Engineer: The target is a DUF4440 domain-containing protein from unclassified Salinisphaera, possibly just one domain of it.

Target sequence: MMLPFDMVDSSLQGEMNHGPLEADMARLERTQGVVRRALSDRDEFRLVDAAPVTEDIAQARQSYRYLYECNGCEIDLGRAAGAELVLTGWVQKVSNLIININATLYDVQRGKAIAGASVDMRGNTDRTWRAAALYLVHHSLPANYHARQAARNEQR

Starting minibinder: SFEEELRELIRDLLKKYGLDEDYEDLFVDHFINIYRSGYDFSAILEDYDEDDDDDDDDEDEKLTKLEFEVFKFFYRKRNQ

Co-folded model of the target and the binder:
């Protein structure tokens, strides 16, 4: 199951606008659609419909500034939706030239994060956000998941 | 000092691009935090220079140009 992505904007534009720009929020919506489609295209995943937990998500958004750091609500939401895995994500905008997309994959039954990744965007456009989102799903998340599993096997 | 040079650059850029000069302290604090965070400015500058043909420059082009100039200044300072 994929949760809505958060926008973490500490840029000068965000400060002067008293919040993220509407255009950046619209781009976030389009970009999380890219992530959702890329996850659905992978054979190892089947995307669980979040419709049953829509009100629970809305309530969590009232209680927490960001879903990606909601003190375990991602696990509770995944369990309520019948998901084995929950993806949280956020775009961090520090400036118009420093932007990254981030994700953490949680195992609902184990109650913990099993992979995470961060990918720098090469500009603030639909093309650069899409490219970063695709790289996140197809390269960075899988690579970090496999590296973490290998490290655990060696330490045990 | 580095902060004094940065503040002078920010003051000049705010005037150059017609941005509100009351933001001087906000901009200086923001860019100092970026400098201290250890970003690779050569990579940032290289990526931006190749993206001139996009049609999305109406709302924040002046700010982007200011940021580009500040990051060029940061790159030069680290390579002295």
């Amino acid at each position: 199951m994929m949760l809505p992505f958060d926008m973490v904007d500490s840029s000068l534009q965000g400060e002067m606008n008293h919040g993220p720009l509407e255009a950046d929020m619209a781009r976030l919506e389009r970009t999380q659609g890219v992530v959702r489609r890329a996850l659905s295209d992978r054979d190892e995943f089947r995307l669980v419909d979040a419709a049953p937990v829509t009100e629970d998500i809305a309530q969590a958004r009232q209680s927490y500034r960001y879903l990606y750091e909601c003190n375990g609500c991602e696990i509770d939401l995944g369990r309520a939706a019948g998901a084995e895995l929950v993806l949280t994500g956020w775009v961090q905008k520090v400036s118009n030239l420093i932007i990254n997309i981030n994700a953490t994959l949680y195992d609902v039954q184990r109650g913990k994060a099993i992979a995470g990744a961060s990918v720098d965007m090469r500009g603030n456009t639909d093309r650069t956000w899409r490219a970063a989102a695709l790289y996140l799903v197809h390269h960075s998340l899988p690579a970090n998941y496999h590296a973490r599993q290998a490290a655990r096997n060696e330490q045990r | 000092s580095f902060e004094e040079e940065l503040r002078e650059l920010i003051r000049d850029l705010l005037k150059k691009y017609g941005l509100d000069e009351d933001y001087e302290d906000l901009f200086v604090d923001h860019f100092i935090n970026i400098y201290r965070s250890g970003y690779d400015f050569s990579a940032i500058l290289e990526d931006y220079d190749e993206d001139d043909d996009d049609d999305d420059d109406d709302e924040d082009e002046k700010l982007t140009k200011l940021e580009f100039e500040v990051f060029k200044f940061f790159y030069r300072k680290r390579n002295q």

Analyst: Every structure and binding outcome here comes from computation, and none from experiment.

Engineer: In the binder, Ile34 on helix 2 packs on target Val94, loop residue Tyr39 rests on target Ile98, and Asp51 has no steady contact. Would I34Y, Y39W and D51E together change binding?

Analyst: Yes, it is predicted to be far weaker, with no reliable bound structure. Larger rings may crowd the target's Val94 and Ile98, though no single mutation can be blamed.

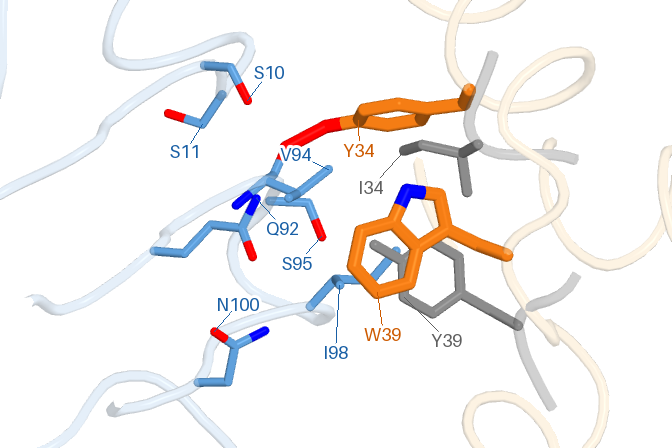
I34Y and Y39W near target Val94 and Ile98, with old side chains gray, new ones orange and target residues blue. Throughout, dashed lines are the polar contacts of just the one model drawn; a bond that most other predictions lack is treated as absent in the text.

Engineer: The binder's loop residue Tyr48 and helix 4 residues Phe68 and Phe71 all touch target Leu97, and Phe71 also reaches Ile98. Tell me what Y48G, F68P and F71A do to affinity.

Analyst: They lower predicted affinity sharply, and the binder's placement becomes uncertain. Losing these rings probably uncovers the hydrophobic target patch, and proline may also disrupt helix 4.

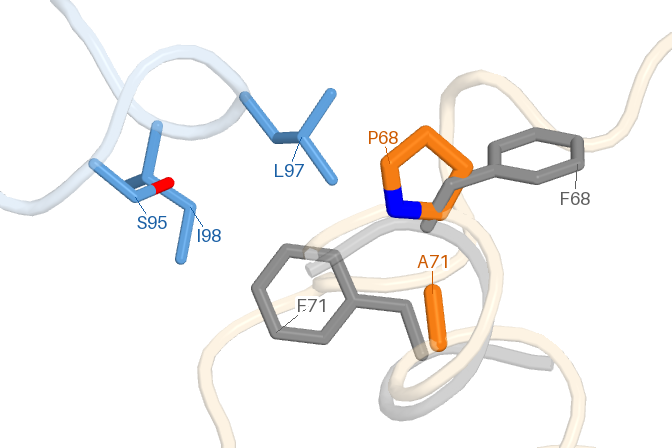
F71A and F68P beside target Ser95, Leu97 and Ile98.

Engineer: Binder Phe27, on helix 2, contacts target Leu12 and Met16. Assess F27V combined with Y39L and F71Y, at the positions covering target Ile98.

Analyst: That variant is likely to lose a great deal of affinity, and no dependable complex emerges. Valine may fall short of the target, while the new tyrosine brings a hydroxyl to a nonpolar patch.

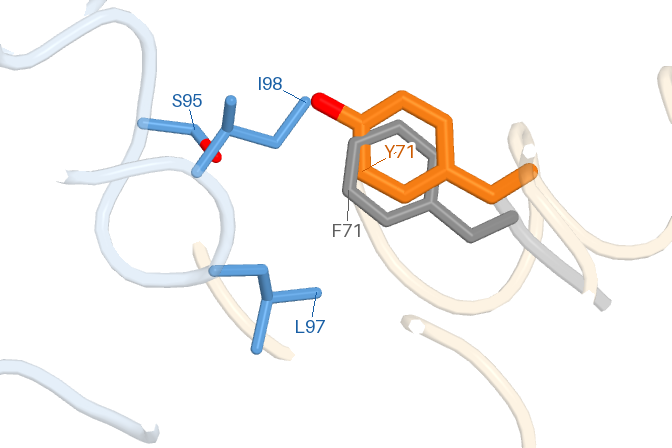
F71Y with target Ser95, Leu97 and Ile98.

Engineer: Binder loop residues Asp51 and Asp54 lack steady contacts. If you tried D51H and D54L with F71W, over target Leu97 and Ile98, what would you anticipate?

Analyst: A steep predicted decline, with no trustworthy binding mode. Tryptophan may be too bulky there, but removing the loop's negative charges could matter too.

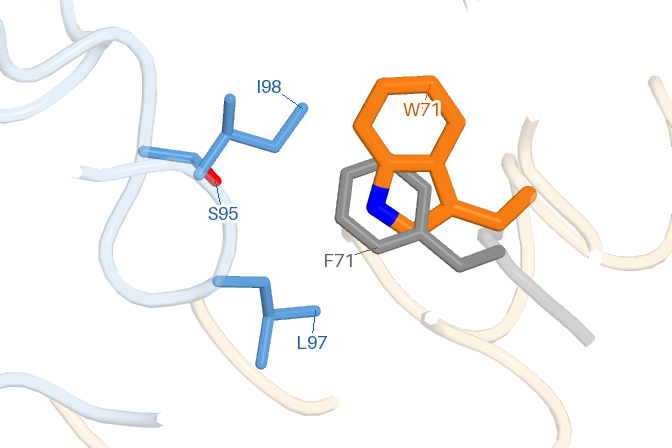
F71W next to target Ser95, Leu97 and Ile98.

Engineer: Binder Tyr23, on helix 2, lies against target Met16, and Tyr39 against Ile98. Would Y23K, Y39V and D54L make the binder bind differently?

Analyst: No, predicted binding is essentially the same, so the starting design remains the incumbent. Lys23 and Val39 keep those partners, and Leu54 finds no steady one. Among other shifts, binder Asp52 gains a salt bridge to target Arg127, while binder Leu63 leaves target Leu12. Positions 23 and 39 apparently can do without rings in this combination.

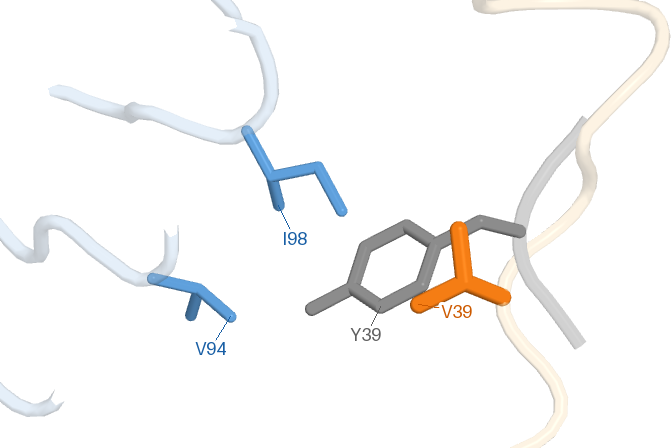
Y39V alongside target Val94 and Ile98.

Engineer: Glu67, on binder helix 4, packs on target Ser95 and hydrogen-bonds to the backbone of Asn96. What does E67Y do to affinity when paired with Y23L, at the contact with target Met16?

Analyst: It falls drastically in the prediction, leaving no credible docking. Since position 23 tolerates lysine, I suspect Tyr67 more: its ring cannot mimic a carboxylate accepting a backbone hydrogen bond.

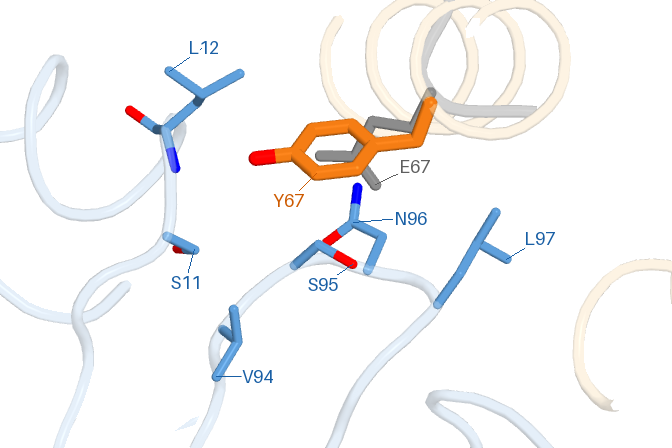
E67Y near target Ser95, Asn96 and Leu97, with the variant overlaid on the earlier design's pose.

Engineer: Binder Ile44, on helix 3, touches target Ile98, while Glu59 on helix 4 has no steady partner. Is I44M with E59D likely to gain or lose affinity?

Analyst: Likely to lose it. Met44 packs on target Leu97 instead, Asp59 remains unengaged, and binder Asp47 loses target Arg122. Flexible methionine may fit less snugly than branched isoleucine, though it isn't tested alone.

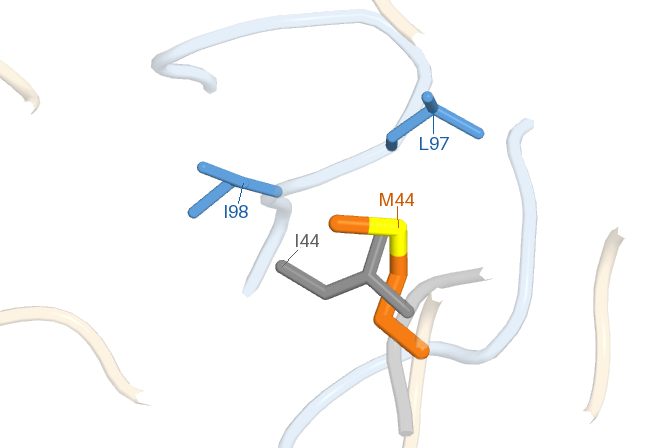
I44M beside target Leu97 and Ile98.

Engineer: Binder Tyr39 and Ile44 share target Ile98, and Glu67 holds the target backbone at Asn96. What would you expect from Y39M, I44Y and E67T?

Analyst: A large decline in modelled binding, with no convincing arrangement of the chains. Threonine is probably too short to replace the glutamate, and tyrosine could overfill position 44.

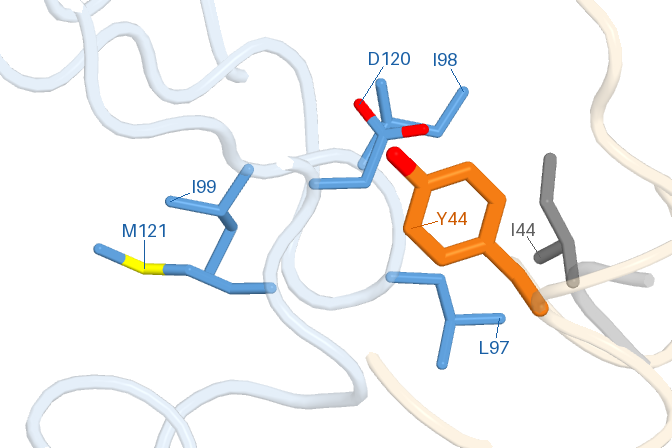
I44Y among target Leu97, Ile98, Asp120 and Met121.

Engineer: Would I34L, where the binder meets target Val94, and F71S, where it covers target Leu97 and Ile98, alter binding?

Analyst: Yes, the prediction is much weaker binding and an unresolved interface. Small, polar serine is the likelier culprit. Every replacement of Phe71 so far accompanies a large loss, although always alongside other mutations.

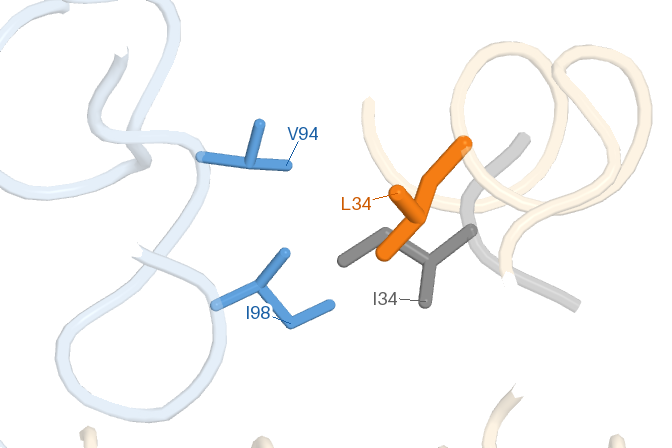
I34L facing target Val94 and Ile98.

Engineer: On binder helix 4, Thr64 hydrogen-bonds to target Asn96 and packs on it and Leu97. Glu67 binds the Asn96 backbone, and Glu59 has no steady contact. Tell me what E59I, T64I and E67D do.

Analyst: They lower computed affinity greatly. Ile64 keeps the packing without the hydrogen bond, Asp67 only packs on target Leu97, and Ile59 stays unengaged. Binder Asp60 also loses its bond to target Asn96. That asparagine seems to need polar partners with the right reach.

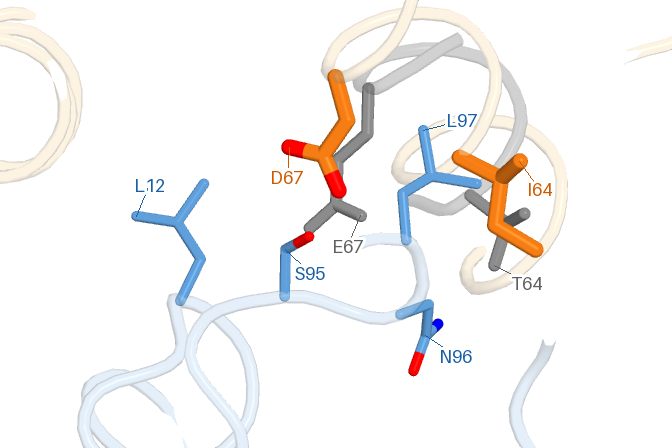
E67D and T64I around target Ser95, Asn96 and Leu97.

Engineer: Also on helix 4, binder Asp60 hydrogen-bonds to target Gln13 and Asn96, and Leu63 packs on target Leu12 and Gln13. Assess D60G with L63I.

Analyst: They are likely to gain affinity, and this variant becomes the incumbent. Gly60 bonds to target Asn96 through its backbone, and Ile63 packs on target Gln13 and Met16. Binder Asp55 gains a salt bridge to target Arg27, though binder Leu26 leaves target Leu12. Dropping the side chain may let the helix sit closer, but the mutations share the credit.

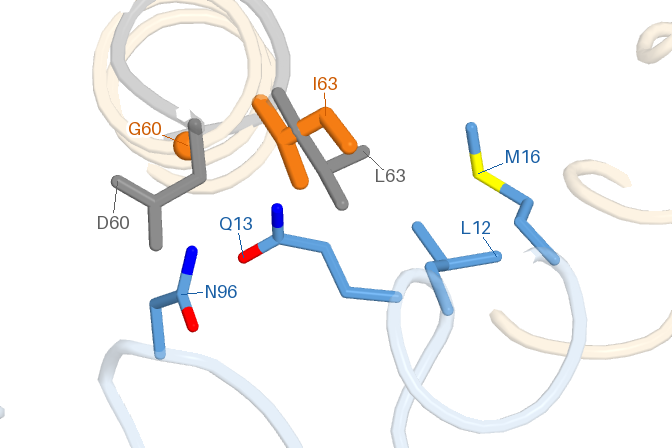
L63I and D60G with target Leu12, Gln13, Met16 and Asn96.

Engineer: Binder His30, on helix 2, touches target Ser11 and Leu12. Glu67 packs on target Ser95 and Asn96, keeping its bond to the latter's backbone. What would you anticipate from H30Y and E67H?

Analyst: A severe predicted decline. Tyr30 packs on target Leu12 and Val94 and bonds to the Val94 backbone. His67 packs on target Ser95 and Leu97, but the bonds from binder positions 60 and 67 to target Asn96 disappear. That again suggests glutamate matters at 67.

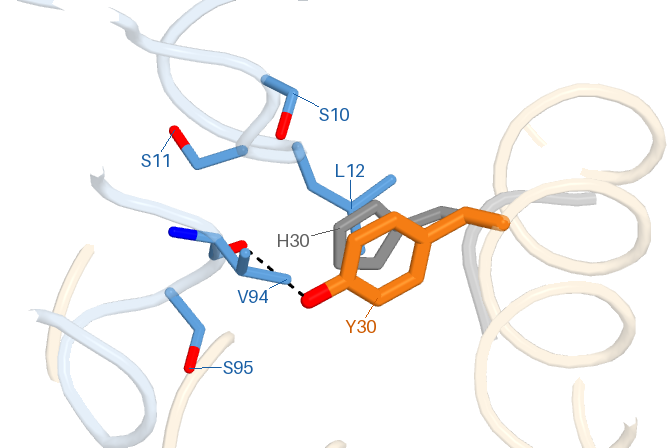
H30Y near target Ser11, Leu12 and Val94.

Engineer: Binder Ala43, on helix 3, has no steady contact. In the following loop, Tyr48 packs on target Leu97 and Gly123, and Asp52 on target Arg127. Would A43K, Y48F and D52E change binding?

Analyst: Yes, it is predicted to be stronger, making this the new incumbent. Glu52 forms a salt bridge with target Arg127, a hydrogen bond to Thr125 and a backbone pairing with Asn124, and packs on Thr128. Phe48 adds target Asn96 to its partners, while Lys43 only grazes target Asp120. Binder Asp54 takes over the bridge to target Arg27. Glutamate's extra reach plausibly anchors the loop, though its contribution isn't isolated.

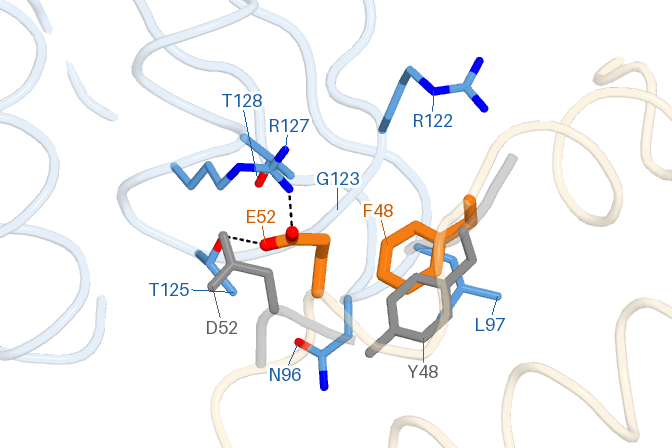
Y48F and D52E beside target Leu97, Gly123, Thr125, Arg127 and Thr128.

Engineer: Binder Asp47, on helix 3, makes a backbone hydrogen bond to target Arg122, as Gly60 does to target Asn96. What do D47E and G60E do to affinity?

Analyst: They lower it in the prediction. Glu47 gains a salt bridge to target Arg122, and Glu60 keeps its backbone bond while reaching target Gln13 and Asn124. However, binder Asp49 loses its backbone pairing with target Arg122, and Glu52 its bonds to target Asn124 and Thr125. The new contacts seem to cost the loop its grip.

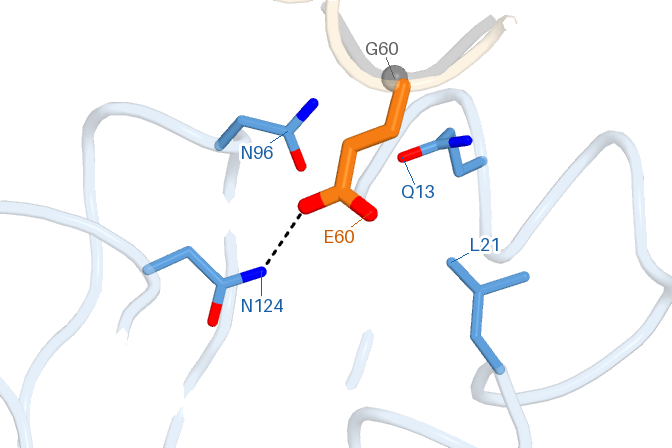
G60E among target Gln13, Leu21, Asn96 and Asn124.

Engineer: Assess D47E, again at the contact with target Arg122, this time with K65V at a helix 4 position without a steady partner.

Analyst: Likely neither gain nor loss, so the incumbent stays. Glu47 only brushes target Arg122, and Val65 has no steady contact. That points to G60E as the source of the previous decline.

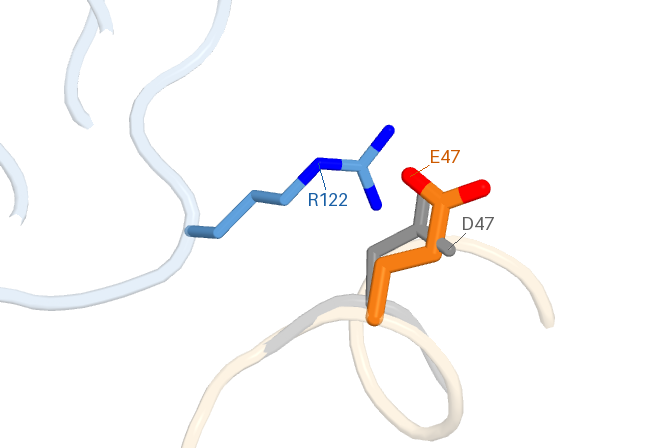
D47E next to target Arg122.

Engineer: Binder Ser37, on helix 2, has no steady contact. If you tried S37A with G60E, replacing the glycine bonded to target Asn96, what would you expect?

Analyst: A decline in computed binding. Ala37 stays unengaged, while Glu60 packs on target Gln13 and bonds to Asn124 instead of Asn96. Binder Glu52 loses target Asn124 and Thr128, and Asp54 loses target Arg27. Glu60 may compete with the loop for that asparagine.

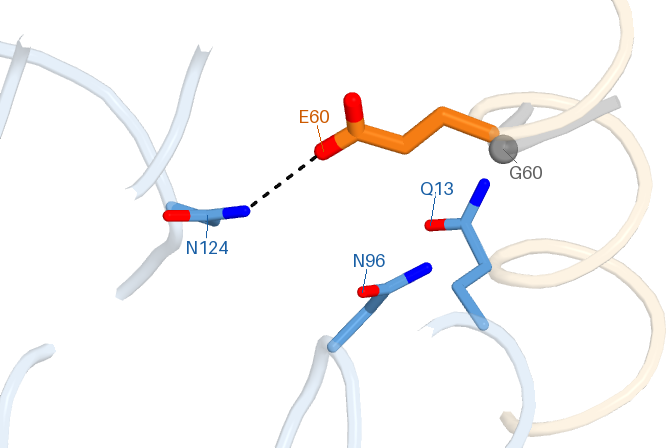
G60E with target Gln13, Asn96 and Asn124.

Engineer: Binder Asn33, on helix 2, also lacks a steady partner. Would N33K, with D47E and G60E at the contacts to target Arg122 and Asn96, bind differently from the incumbent?

Analyst: Yes, more weakly, the prediction says. Lys33 finds no steady contact. Glu47 bridges to target Arg122 and Glu60 bonds to target Asn124, but binder Asp49 and Glu52 again lose their hydrogen bonds. The lysine apparently offers no rescue.

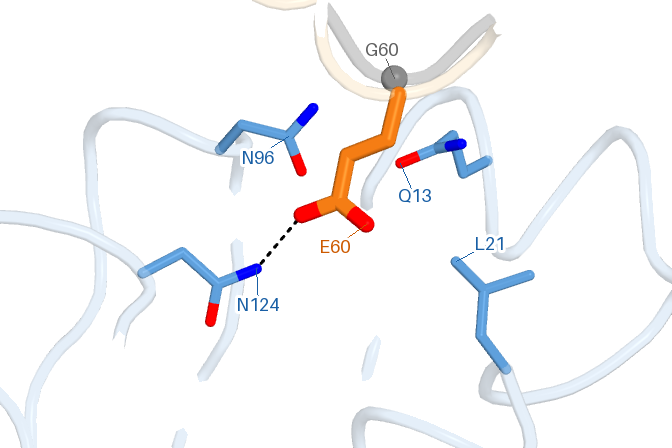
G60E near target Gln13, Leu21, Asn96 and Asn124.

Engineer: Binder Glu46, on helix 3, makes no steady contact. Tell me what E46N does together with G60E, beside target Asn96.

Analyst: The pair lowers predicted affinity. Asn46 stays unengaged, Glu60 again bonds to target Asn124, and the same loop hydrogen bonds vanish. Every G60E variant breaks the pairing of binder Glu52 with target Asn124, which suggests glutamate at 60 displaces the loop.

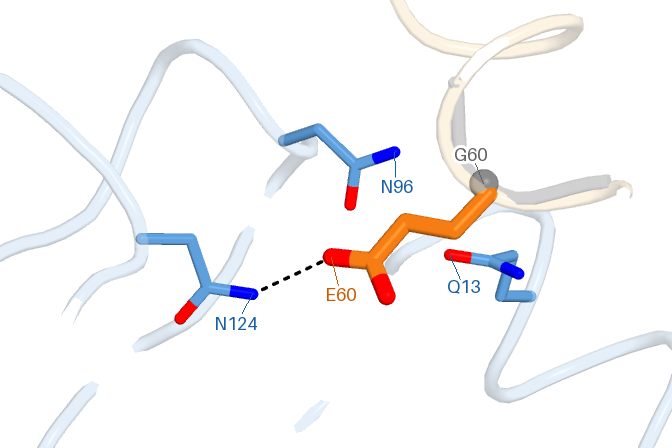
G60E beside target Gln13, Asn96 and Asn124.

Engineer: Which design comes out best overall?

Analyst: The one carrying D60G and L63I plus A43K, Y48F and D52E. It is predicted to bind far better than the start, with a confidently modelled interface.

Final sequence: SFEEELRELIRDLLKKYGLDEDYEDLFVDHFINIYRSGYDFSKILEDFDEDEDDDDDDEGEKITKLEFEVFKFFYRKRNQ

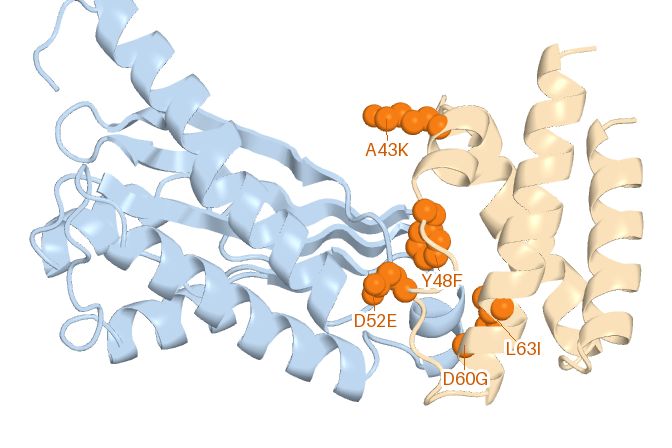
The whole final complex, with the target pale blue, the binder pale orange and side chains that differ from the start as orange spheres.

Engineer: What does this target want from a binder?

Analyst: The predictions favor hydrophobic cover for target Leu97 and Ile98, supplied by binder Ile44, Phe48, Phe68 and Phe71, with Ile34 on target Val94 and Phe27 on target Leu12 and Met16. Around target Asn96 they favor polar partners, Thr64 and especially Glu67, along with glycine at 60, near Ile63. In the binder's acidic loop, they favor glutamate at 52 reaching target Arg127, and backbone pairing with target Arg122 and Asn124. Binder positions 23 and 39 allow some variation.

The predictions argue against replacing Phe71 or Glu67, putting bulky rings at 34 or 44, or adding glutamate at 60, whose new contacts appear to cost more than they bring. All of this rests on combined mutations, so each single-position preference remains an inference.